Nanobody designs against a DUF2922 protein

A phenylalanine on one of the target's strands is the landmark of this site, which also spans a helix and neighbouring loops. The target is a DUF2922 domain-containing protein from Secundilactobacillus odoratitofui, and the binder is a nanobody. Every structure and outcome here is a computed prediction, not a laboratory measurement.

Target sequence: MTMIPIIDSLTATLQLRFKDDEGKLHTFSFPKAAQDLPSDTVGEAMKTIAELNLFTRNGTQLYRKPVSGAYVNIKTNTIYSA

Starting nanobody: QVQLQESGGGLVQAGGSLRLSCAASGNTSSIYVIGWYRQAPGKEREFVAGIDSDGPGYADSVKGRFTISRDNAKNTVYLQMNSLKPEDTAVYYCAAYDLRYLRAYWGQGTQVTVSS

Folding the sequences together gives this model.
């Protein structure tokens, strides 16, 4: 009988990168985002966040100019444990 | 599948106060209620007040007069509006964001009218 391996969910965090008014990069992370959002959907979402000043931090808009969106995964292979 | 219900608007004299409420209902598992925006006739919708993990934030025009608060158990946000001015006259909208599908939701709006 073949054992089916337990596969962890292959989920990525959607990271949206914006520039503020000084040109500094800021990352807004969506760890619960759906895994297959189309690029034009992400693009329109970023425009909405910027144009409507969504997710303001203490009255400061960090997410002013859209730059990019990416799904990011980090794999850790532990090679020693005490 | 998410509904936002604003309440508490009305007509008030300058210097008066109003308290707005916004409740989210329906499938709210990925919904984050942000706060309040407003739109005056002939103008674009503008941010008024919101709450994120770093605390409340306010537009410069309302700082010191408006206070936002959140009841997480009810998924409800409130806007206490004091020292109201005629320029605060607008339709006030509650906004929420679907963190899964990256979509904004808006309430139907509640009219606030401040007379001189």
């Amino acid at each position: 009988m073949t054992m089916i391996p337990i596969i962890d969910s292959l989920t990525a965090t959607l990271q949206l990168r914006f520039k503020d008014d000084e040109g500094k990069l800021h990352t807004f992370s969506f760890p619960k985002a759906a895994q297959d959002l189309p690029s034009d959907t992400v693009g329109e979402a970023m425009k909405t966040i910027a144009e409507l000043n969504l997710f303001t931090r203490n009255g400061t808009q960090l997410y002013r100019k859209p730059v990019s969106g990416a799904y990011v995964n980090i794999k850790t292979n532990t090679i020693y444990s005490a | 599948q998410v509904q936002l219900q604003e309440s508490g608007g009305g007509l008030v004299q300058a210097g008066g106060s109003l308290r707005l409420s916004c409740a989210a209902s329906g499938n709210t598992s990925s919904i984050y209620v942000i706060g309040w925006y407003r739109q005056a006739p002939g103008k674009e919708r503008e941010f008024v007040a919101g709450i994120d993990s770093d605390g409340p934030g306010y537009a410069d025009s309302v700082k010191g007069r408006f206070t936002i608060s959140r009841d997480n158990a009810k998924n409800t946000v409130y806007l206490q509006m004091n020292s109201l001015k005629p320029e605060d006259t607008a339709v006030y909208y509650c906004a929420a964001y679907d963190l899964r599908y990256l979509r904004a939701y808006w309430g139907q709006g509640t009219q606030v009218t401040v007379s001189s």

Numbering runs sequentially along each chain, not by an antibody scheme. Substitutions are always in the nanobody, and each design is compared with the parent sequence, the best so far.

1. What does D54Q/Y97L/R100L do to the starting nanobody? It is predicted to diminish binding. Gln54 in CDR2 gives up a salt bridge to target Arg57. In CDR3, Leu97 keeps target Phe30 but loses Ile49, Leu54 and Phe55, while Leu100 drops a backbone hydrogen bond with target Ala34. The pose shifts, and new CDR2 contacts apparently cannot compensate.

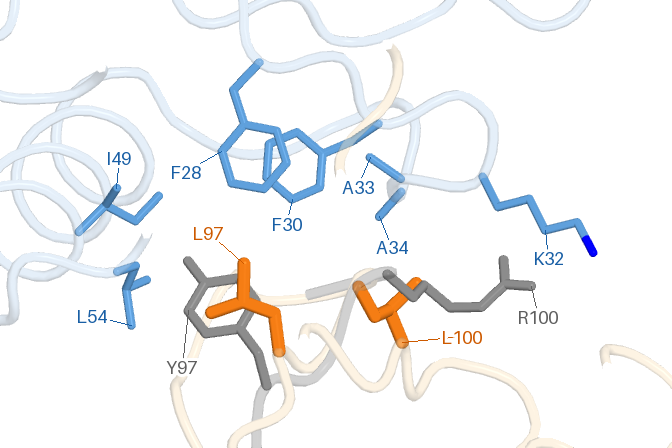
Y97L and R100L near target Phe30, Ala34 and Ile49, with old side chains gray, new ones orange and target residues blue. In every panel, a dashed line is a polar contact in that particular model; the text counts only contacts that most of the models share.

2. How does S53L/D54N/Y58G/Y97V fare? It underperforms in silico, with no dependable placement on the target. Losing the charge of binder Asp54 and the ring of Tyr97 may remove both a salt bridge and a broad hydrophobic contact.

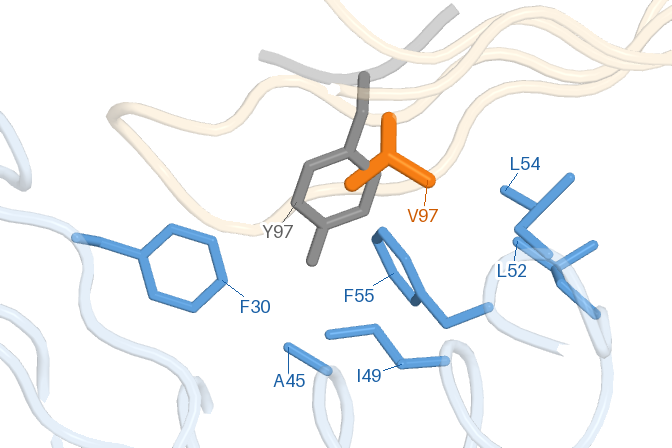
Y97V with target Phe30, Ile49, Leu54 and Phe55.

3. What comes of I34T/S53D/D54G/R100Y? The design is a poorer predicted binder. Tyr100 keeps the backbone bond to target Ala34 and adds contact with target Ala33. However, the smaller, polar Thr34 in CDR1 lets go of target Leu54, and Gly54 cannot form the salt bridge, losses that plausibly outweigh the gain.

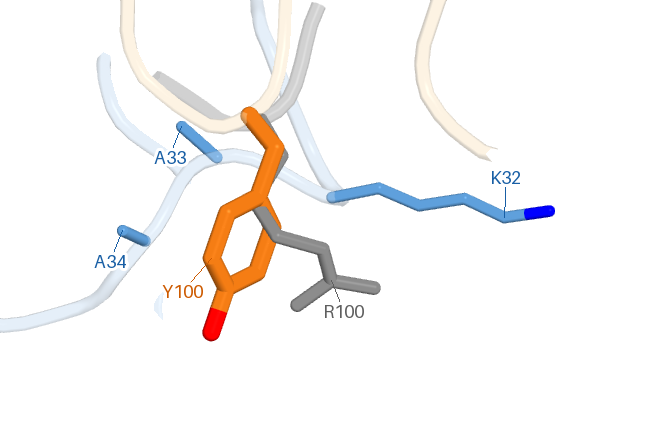
R100Y beside target Lys32, Ala33 and Ala34.

4. What is the effect of G57E/Y97F? The pair is predicted to boost binding and is carried forward. Glu57 in CDR2 hydrogen-bonds to the backbone of target Gly59, which the glycine only grazed. Phe97 retains target Phe30 and Ile49, though not Leu54 or Phe55. The new bond could help, as could removing a hydroxyl from nonpolar surroundings.

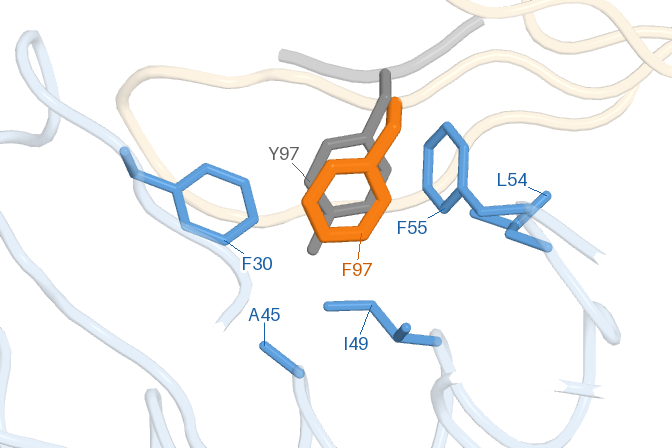
Y97F among target Phe30, Ala45, Ile49, Leu54 and Phe55.

5. Where does F97W/Y101A/L102P lead? It underperforms badly in silico and has no reliable docking position. In the parent sequence, these CDR3 positions cover target Leu14, Phe30, Ala34, Ala45 and Ile49. Tryptophan may crowd that surface, while alanine offers less contact and proline may distort the loop.

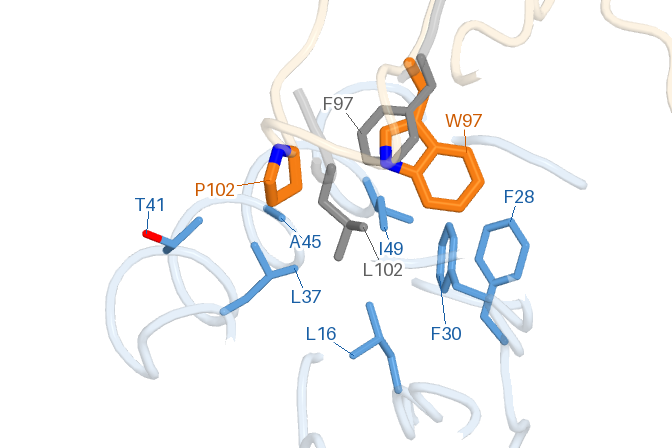
F97W and L102P overlaid on the parent sequence's pose, near target Phe30, Ala45 and Ile49.

6. How does D52Y/A104W compare? It is a poorer predicted binder. Tyr52 in CDR2 newly reaches target Leu54 and Phe55 and bonds to the Leu54 backbone, while Trp104 in CDR3 meets target Thr48 and Leu54. Yet binder Phe97 loses target Ile49, so the added bulk may be displacing an existing contact.

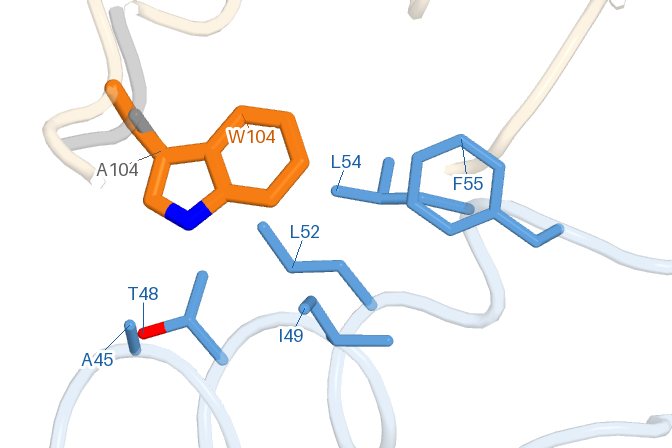
A104W near target Thr48, Leu52 and Leu54.

7. What happens with Y32G/F97L/Y101L? These substitutions are predicted to diminish binding. Gly32 in CDR1 loses a faint contact with target Phe55, Leu97 holds target Ile49 but not Phe30, and Leu101 only brushes target Ala34. The smaller side chains probably cover the site less well, despite some gains elsewhere.

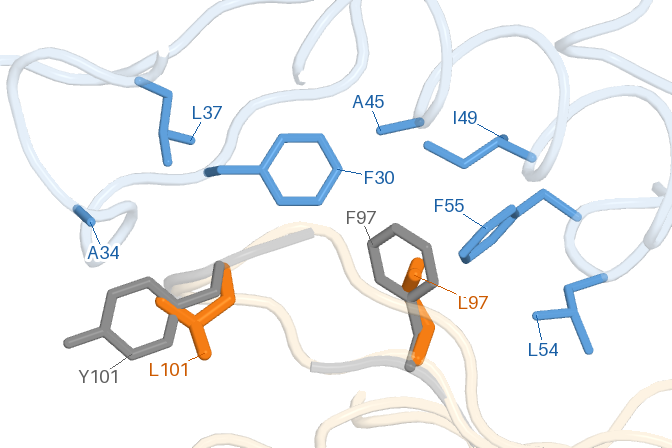
F97L and Y101L with target Phe30, Ala34 and Ile49.

8. What does E57T/F97D/L102G bring? The result is a much poorer predicted binder, with an uncertain pose. Asp97 would put a charge beside target Phe30 and Ile49, and Gly102 has no side chain to offer target Leu14 or Ala45. Both are plausibly costly, and the Glu57 hydrogen bond may go too.

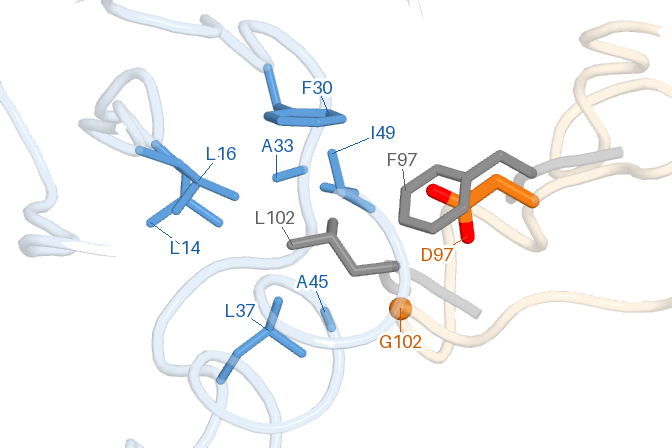
L102G and F97D superimposed on the parent sequence's pose, near target Leu14, Phe30 and Ile49.

9. How does I34L/F97R/R100W/A104G perform? In silico it underperforms by a wide margin, and no convincing complex emerges. Arg97 would bring a positive charge to the same nonpolar patch, and Trp100 replaces an arginine bonded to the backbone of target Lys32. Without a trustworthy pose, the cause remains open.

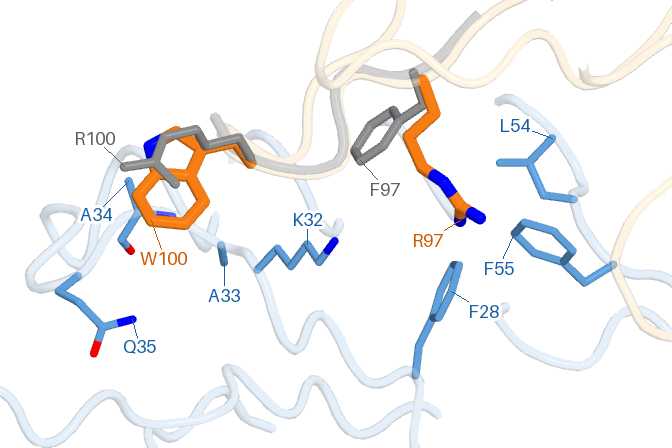
R100W and F97R placed on the parent sequence's pose, near target Lys32, Ala34 and Phe55.

10. What about E57G/F97Y/L102F/A104G? It is predicted to diminish binding sharply, leaving the placement unresolved. Binder positions 57 and 97 simply revert to their starting residues, so suspicion also falls on the other substitutions. Phe102 may fit poorly among target Leu14, Phe30 and Ala45, or Gly104 may loosen CDR3.

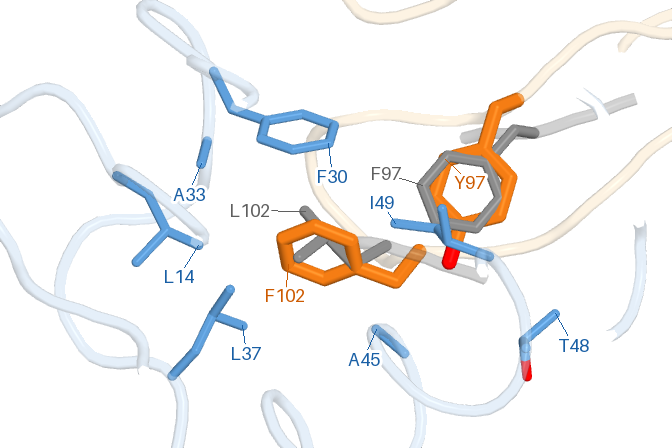
L102F and F97Y with target Leu14, Phe30, Ala45 and Ile49.

11. What follows from V33A/L99F/R100K/L102I? This design outperforms in silico and becomes the parent sequence. Binder Ala33 now meets target Leu54 and Phe55, and Phe99 extends from target Phe30 to Phe28 and Phe55. Ile102 adds target Ala33 and Leu37, while Lys100 preserves the backbone bond to target Ala34. Broader hydrophobic coverage is the likely benefit, though no single substitution can be credited.

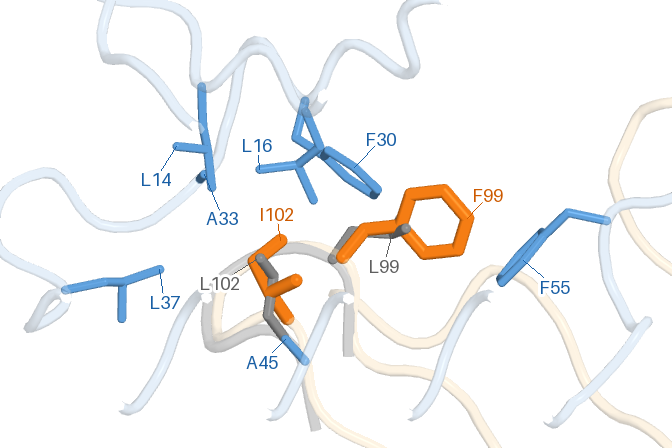
L102I and L99F amid target Leu14, Phe30, Leu37 and Phe55.

12. What does A33W/G50L/E57Y/Y101M change? It gives a far poorer predicted binder. Trp33 contacts the same target residues as alanine did, Leu50 and Tyr57 in CDR2 lean on target Arg57, and Met101 only skims target Ala34. Framework Tyr37 loses its hydrogen bond and packing with target Leu52, suggesting that the extra bulk unseats the nanobody.

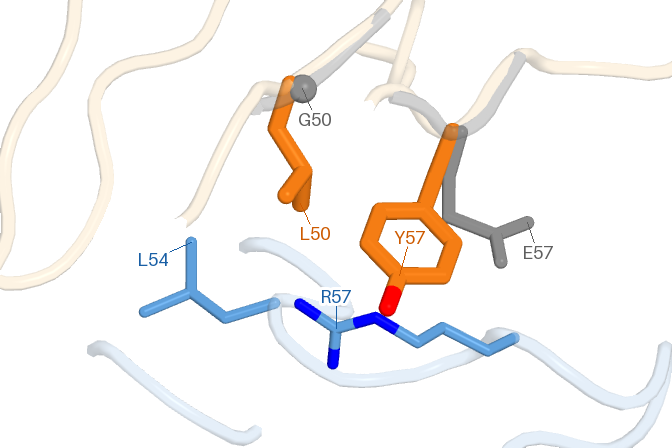
E57Y and G50L near target Leu54 and Arg57, with the earlier binder overlaid on the new pose.

13. What is the outcome of E57Y/F97Y? Binding is predicted to diminish greatly. Tyr57 merely grazes target Thr56. Tyr97 trades target Phe30, Ile49, Leu52 and Phe55 for Leu54, and binder Phe99 slips off target Phe28 and Phe55. The hydroxyl at 97 may disturb the packing, although it is not tested alone.

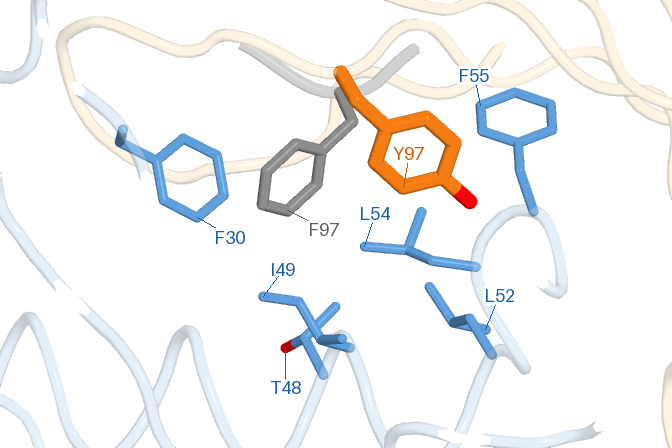
F97Y surrounded by target Phe30, Ile49, Leu52, Leu54 and Phe55.

14. How does E57S/F99L/K100R turn out? The design underperforms heavily in silico. Ser57 makes no lasting contact, and Arg100 keeps the existing backbone bond. Leu99 reaches only target Phe30, while binder Ala33 loses target Phe55 and Phe97 loses Phe30. Thinner coverage of the target's aromatic rings may contribute.

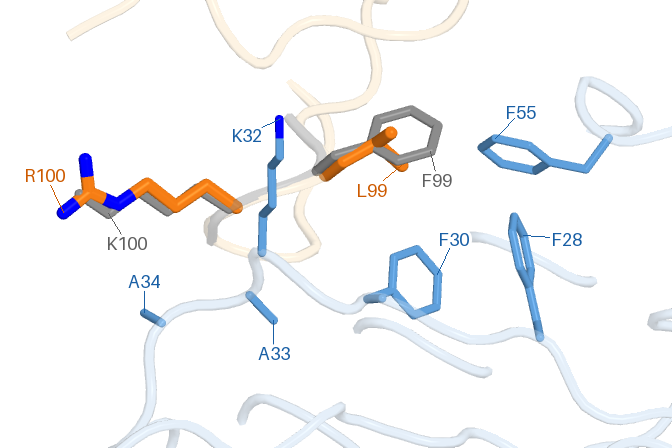
F99L and K100R with target Phe28, Phe30, Ala34 and Phe55.

15. And G50A/F99N/Y101F/A104P? This is a much poorer predicted binder. Ala50 and Phe101 roughly preserve the old contacts, and Pro104 rests against target Thr48. Asn99 keeps only target Phe30, while binder Ala33, Phe47 and Phe97 lose target Phe55, Leu54 and Leu52, respectively. That widespread loosening could explain the drop.

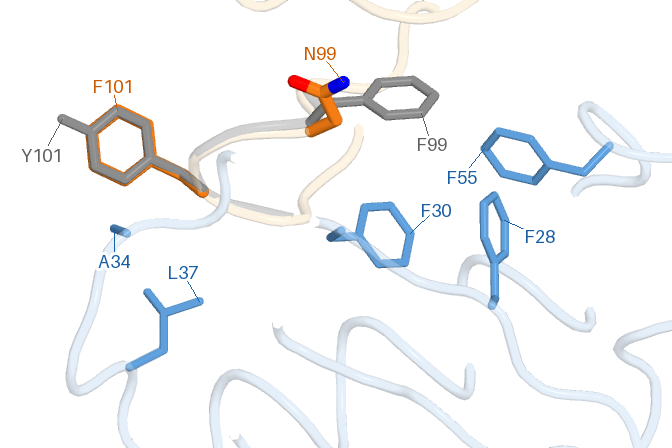
F99N and Y101F near target Phe28, Phe30, Ala34 and Phe55.

16. What results from G35L/G50M/F97Y? It is predicted to diminish binding substantially. Both binder glycines lie close to target Leu54, and their replacements face Phe55 instead. Binder Ala33 loses both of those residues, and Tyr97 leaves target Ile49 and Leu52. The glycines may provide room that the target's loop needs.

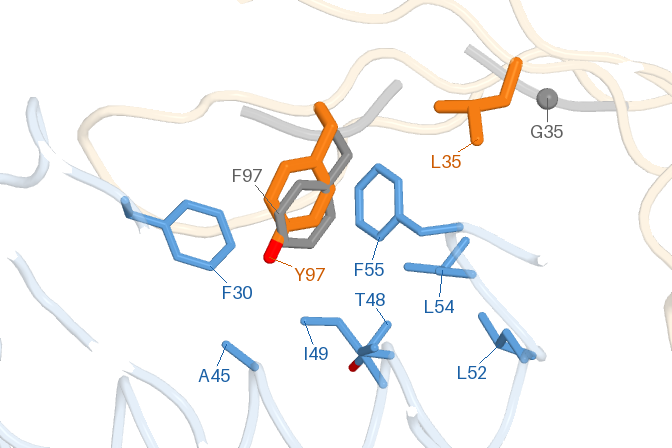
F97Y and G35L with target Ile49, Leu52, Leu54 and Phe55.

17. How does G35D/F97M/K100R/Y101D measure up? It underperforms severely in silico, without a credible bound arrangement. The aspartates would set charges near target Leu54 and Ala34, where burial is probably costly, and flexible Met97 replaces a ring lying against target Phe30 and Ile49.

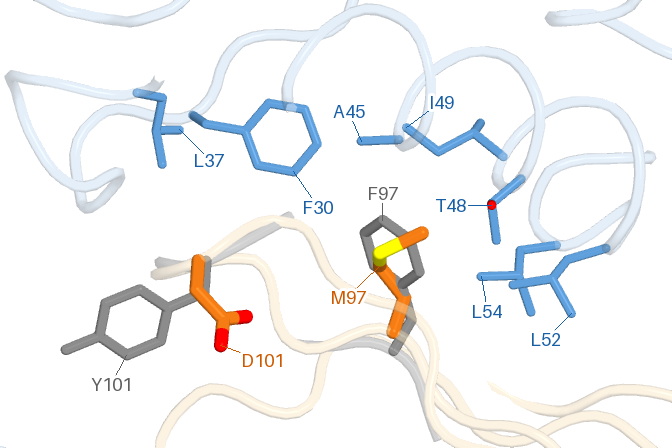
F97M and Y101D near target Phe30, Leu37, Ile49 and Leu52.

18. What does E57S/F99E/I102L do? Predicted binding is essentially unchanged, and the parent sequence stays. Ser57 makes only faint contacts, and Leu102 retains target Leu14, Phe30 and Ala45. Glu99 lies against target Phe30 and Lys32, whose positive charge may suit it, while binder Tyr32 takes over target Phe28 and Phe55. A ring at 99 therefore seems replaceable in this combination.

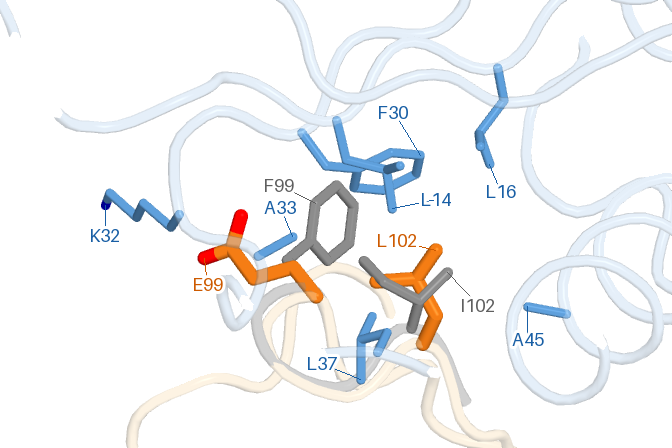
I102L and F99E with target Leu14, Phe30, Lys32 and Ala45.

19. What comes of T28I/D52W/A104P? It is a better predicted binder and is kept. Ile28 in CDR1 stays off the target, and Pro104 settles against target Thr48. Where aspartate only brushed target Phe55, Trp52 engages Phe28 and Phe55 and hydrogen-bonds to the backbone of target Leu54 and Thr56. This mix of ring packing and polar bonding plausibly offsets contacts lost by Phe97 and Ile102, but it is not isolated from the other substitutions.

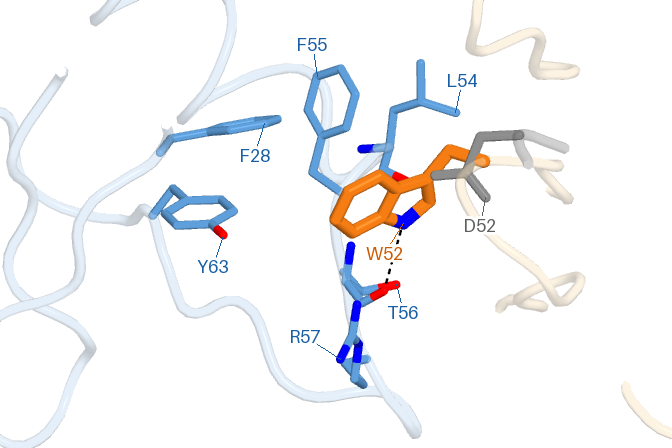
D52W beside target Phe28, Leu54, Phe55 and Thr56.

Design 19 is the best overall, a far better predicted binder than the start, with a confidently modelled interface. It carries T28I/V33A/D52W/G57E/Y97F/L99F/R100K/L102I/A104P.

Final nanobody: QVQLQESGGGLVQAGGSLRLSCAASGNISSIYAIGWYRQAPGKEREFVAGIWSDGPEYADSVKGRFTISRDNAKNTVYLQMNSLKPEDTAVYYCAAFDFKYIRPYWGQGTQVTVSS

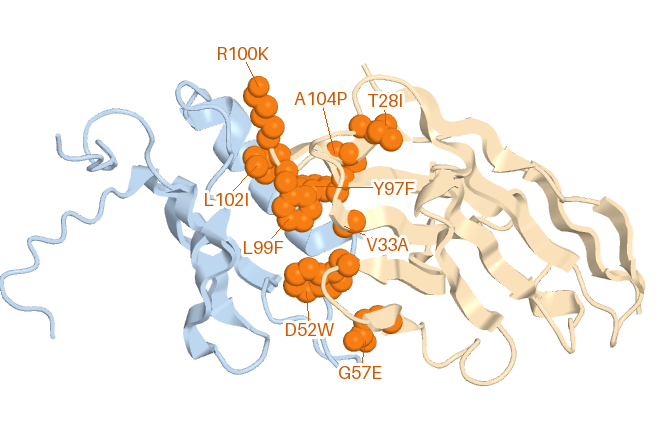
The final complex, with the target pale blue, the binder pale orange and side chains that differ from the start as orange spheres.

So what does this target want from a binder? The predictions favor close hydrophobic coverage, with hydrogen bonds to the target's backbone around it. In CDR3, that means phenylalanine at 97 against target Ile49, Leu52 and Phe55, and isoleucine or leucine at 102 against target Leu14, Phe30 and Ala45. Phenylalanine at 99 spans target Phe28, Phe30 and Phe55, though glutamate is tolerated in one combination. Binder Lys100 and Tyr101 hold target Ala34, the former through a backbone bond that other residues can also make.

Along the target's stretch from Leu52 to Gly59, the predictions favor a small alanine at binder position 33, tryptophan at 52 and glutamate at 57, supported by framework Tyr37, Phe47 and Trp106. They disfavor designs that replace binder Phe97 or Tyr101, add side chains at Gly35 or Gly50, or put glycine, proline or phenylalanine at 102. Because every substitution comes with others, these preferences are inferences from combinations.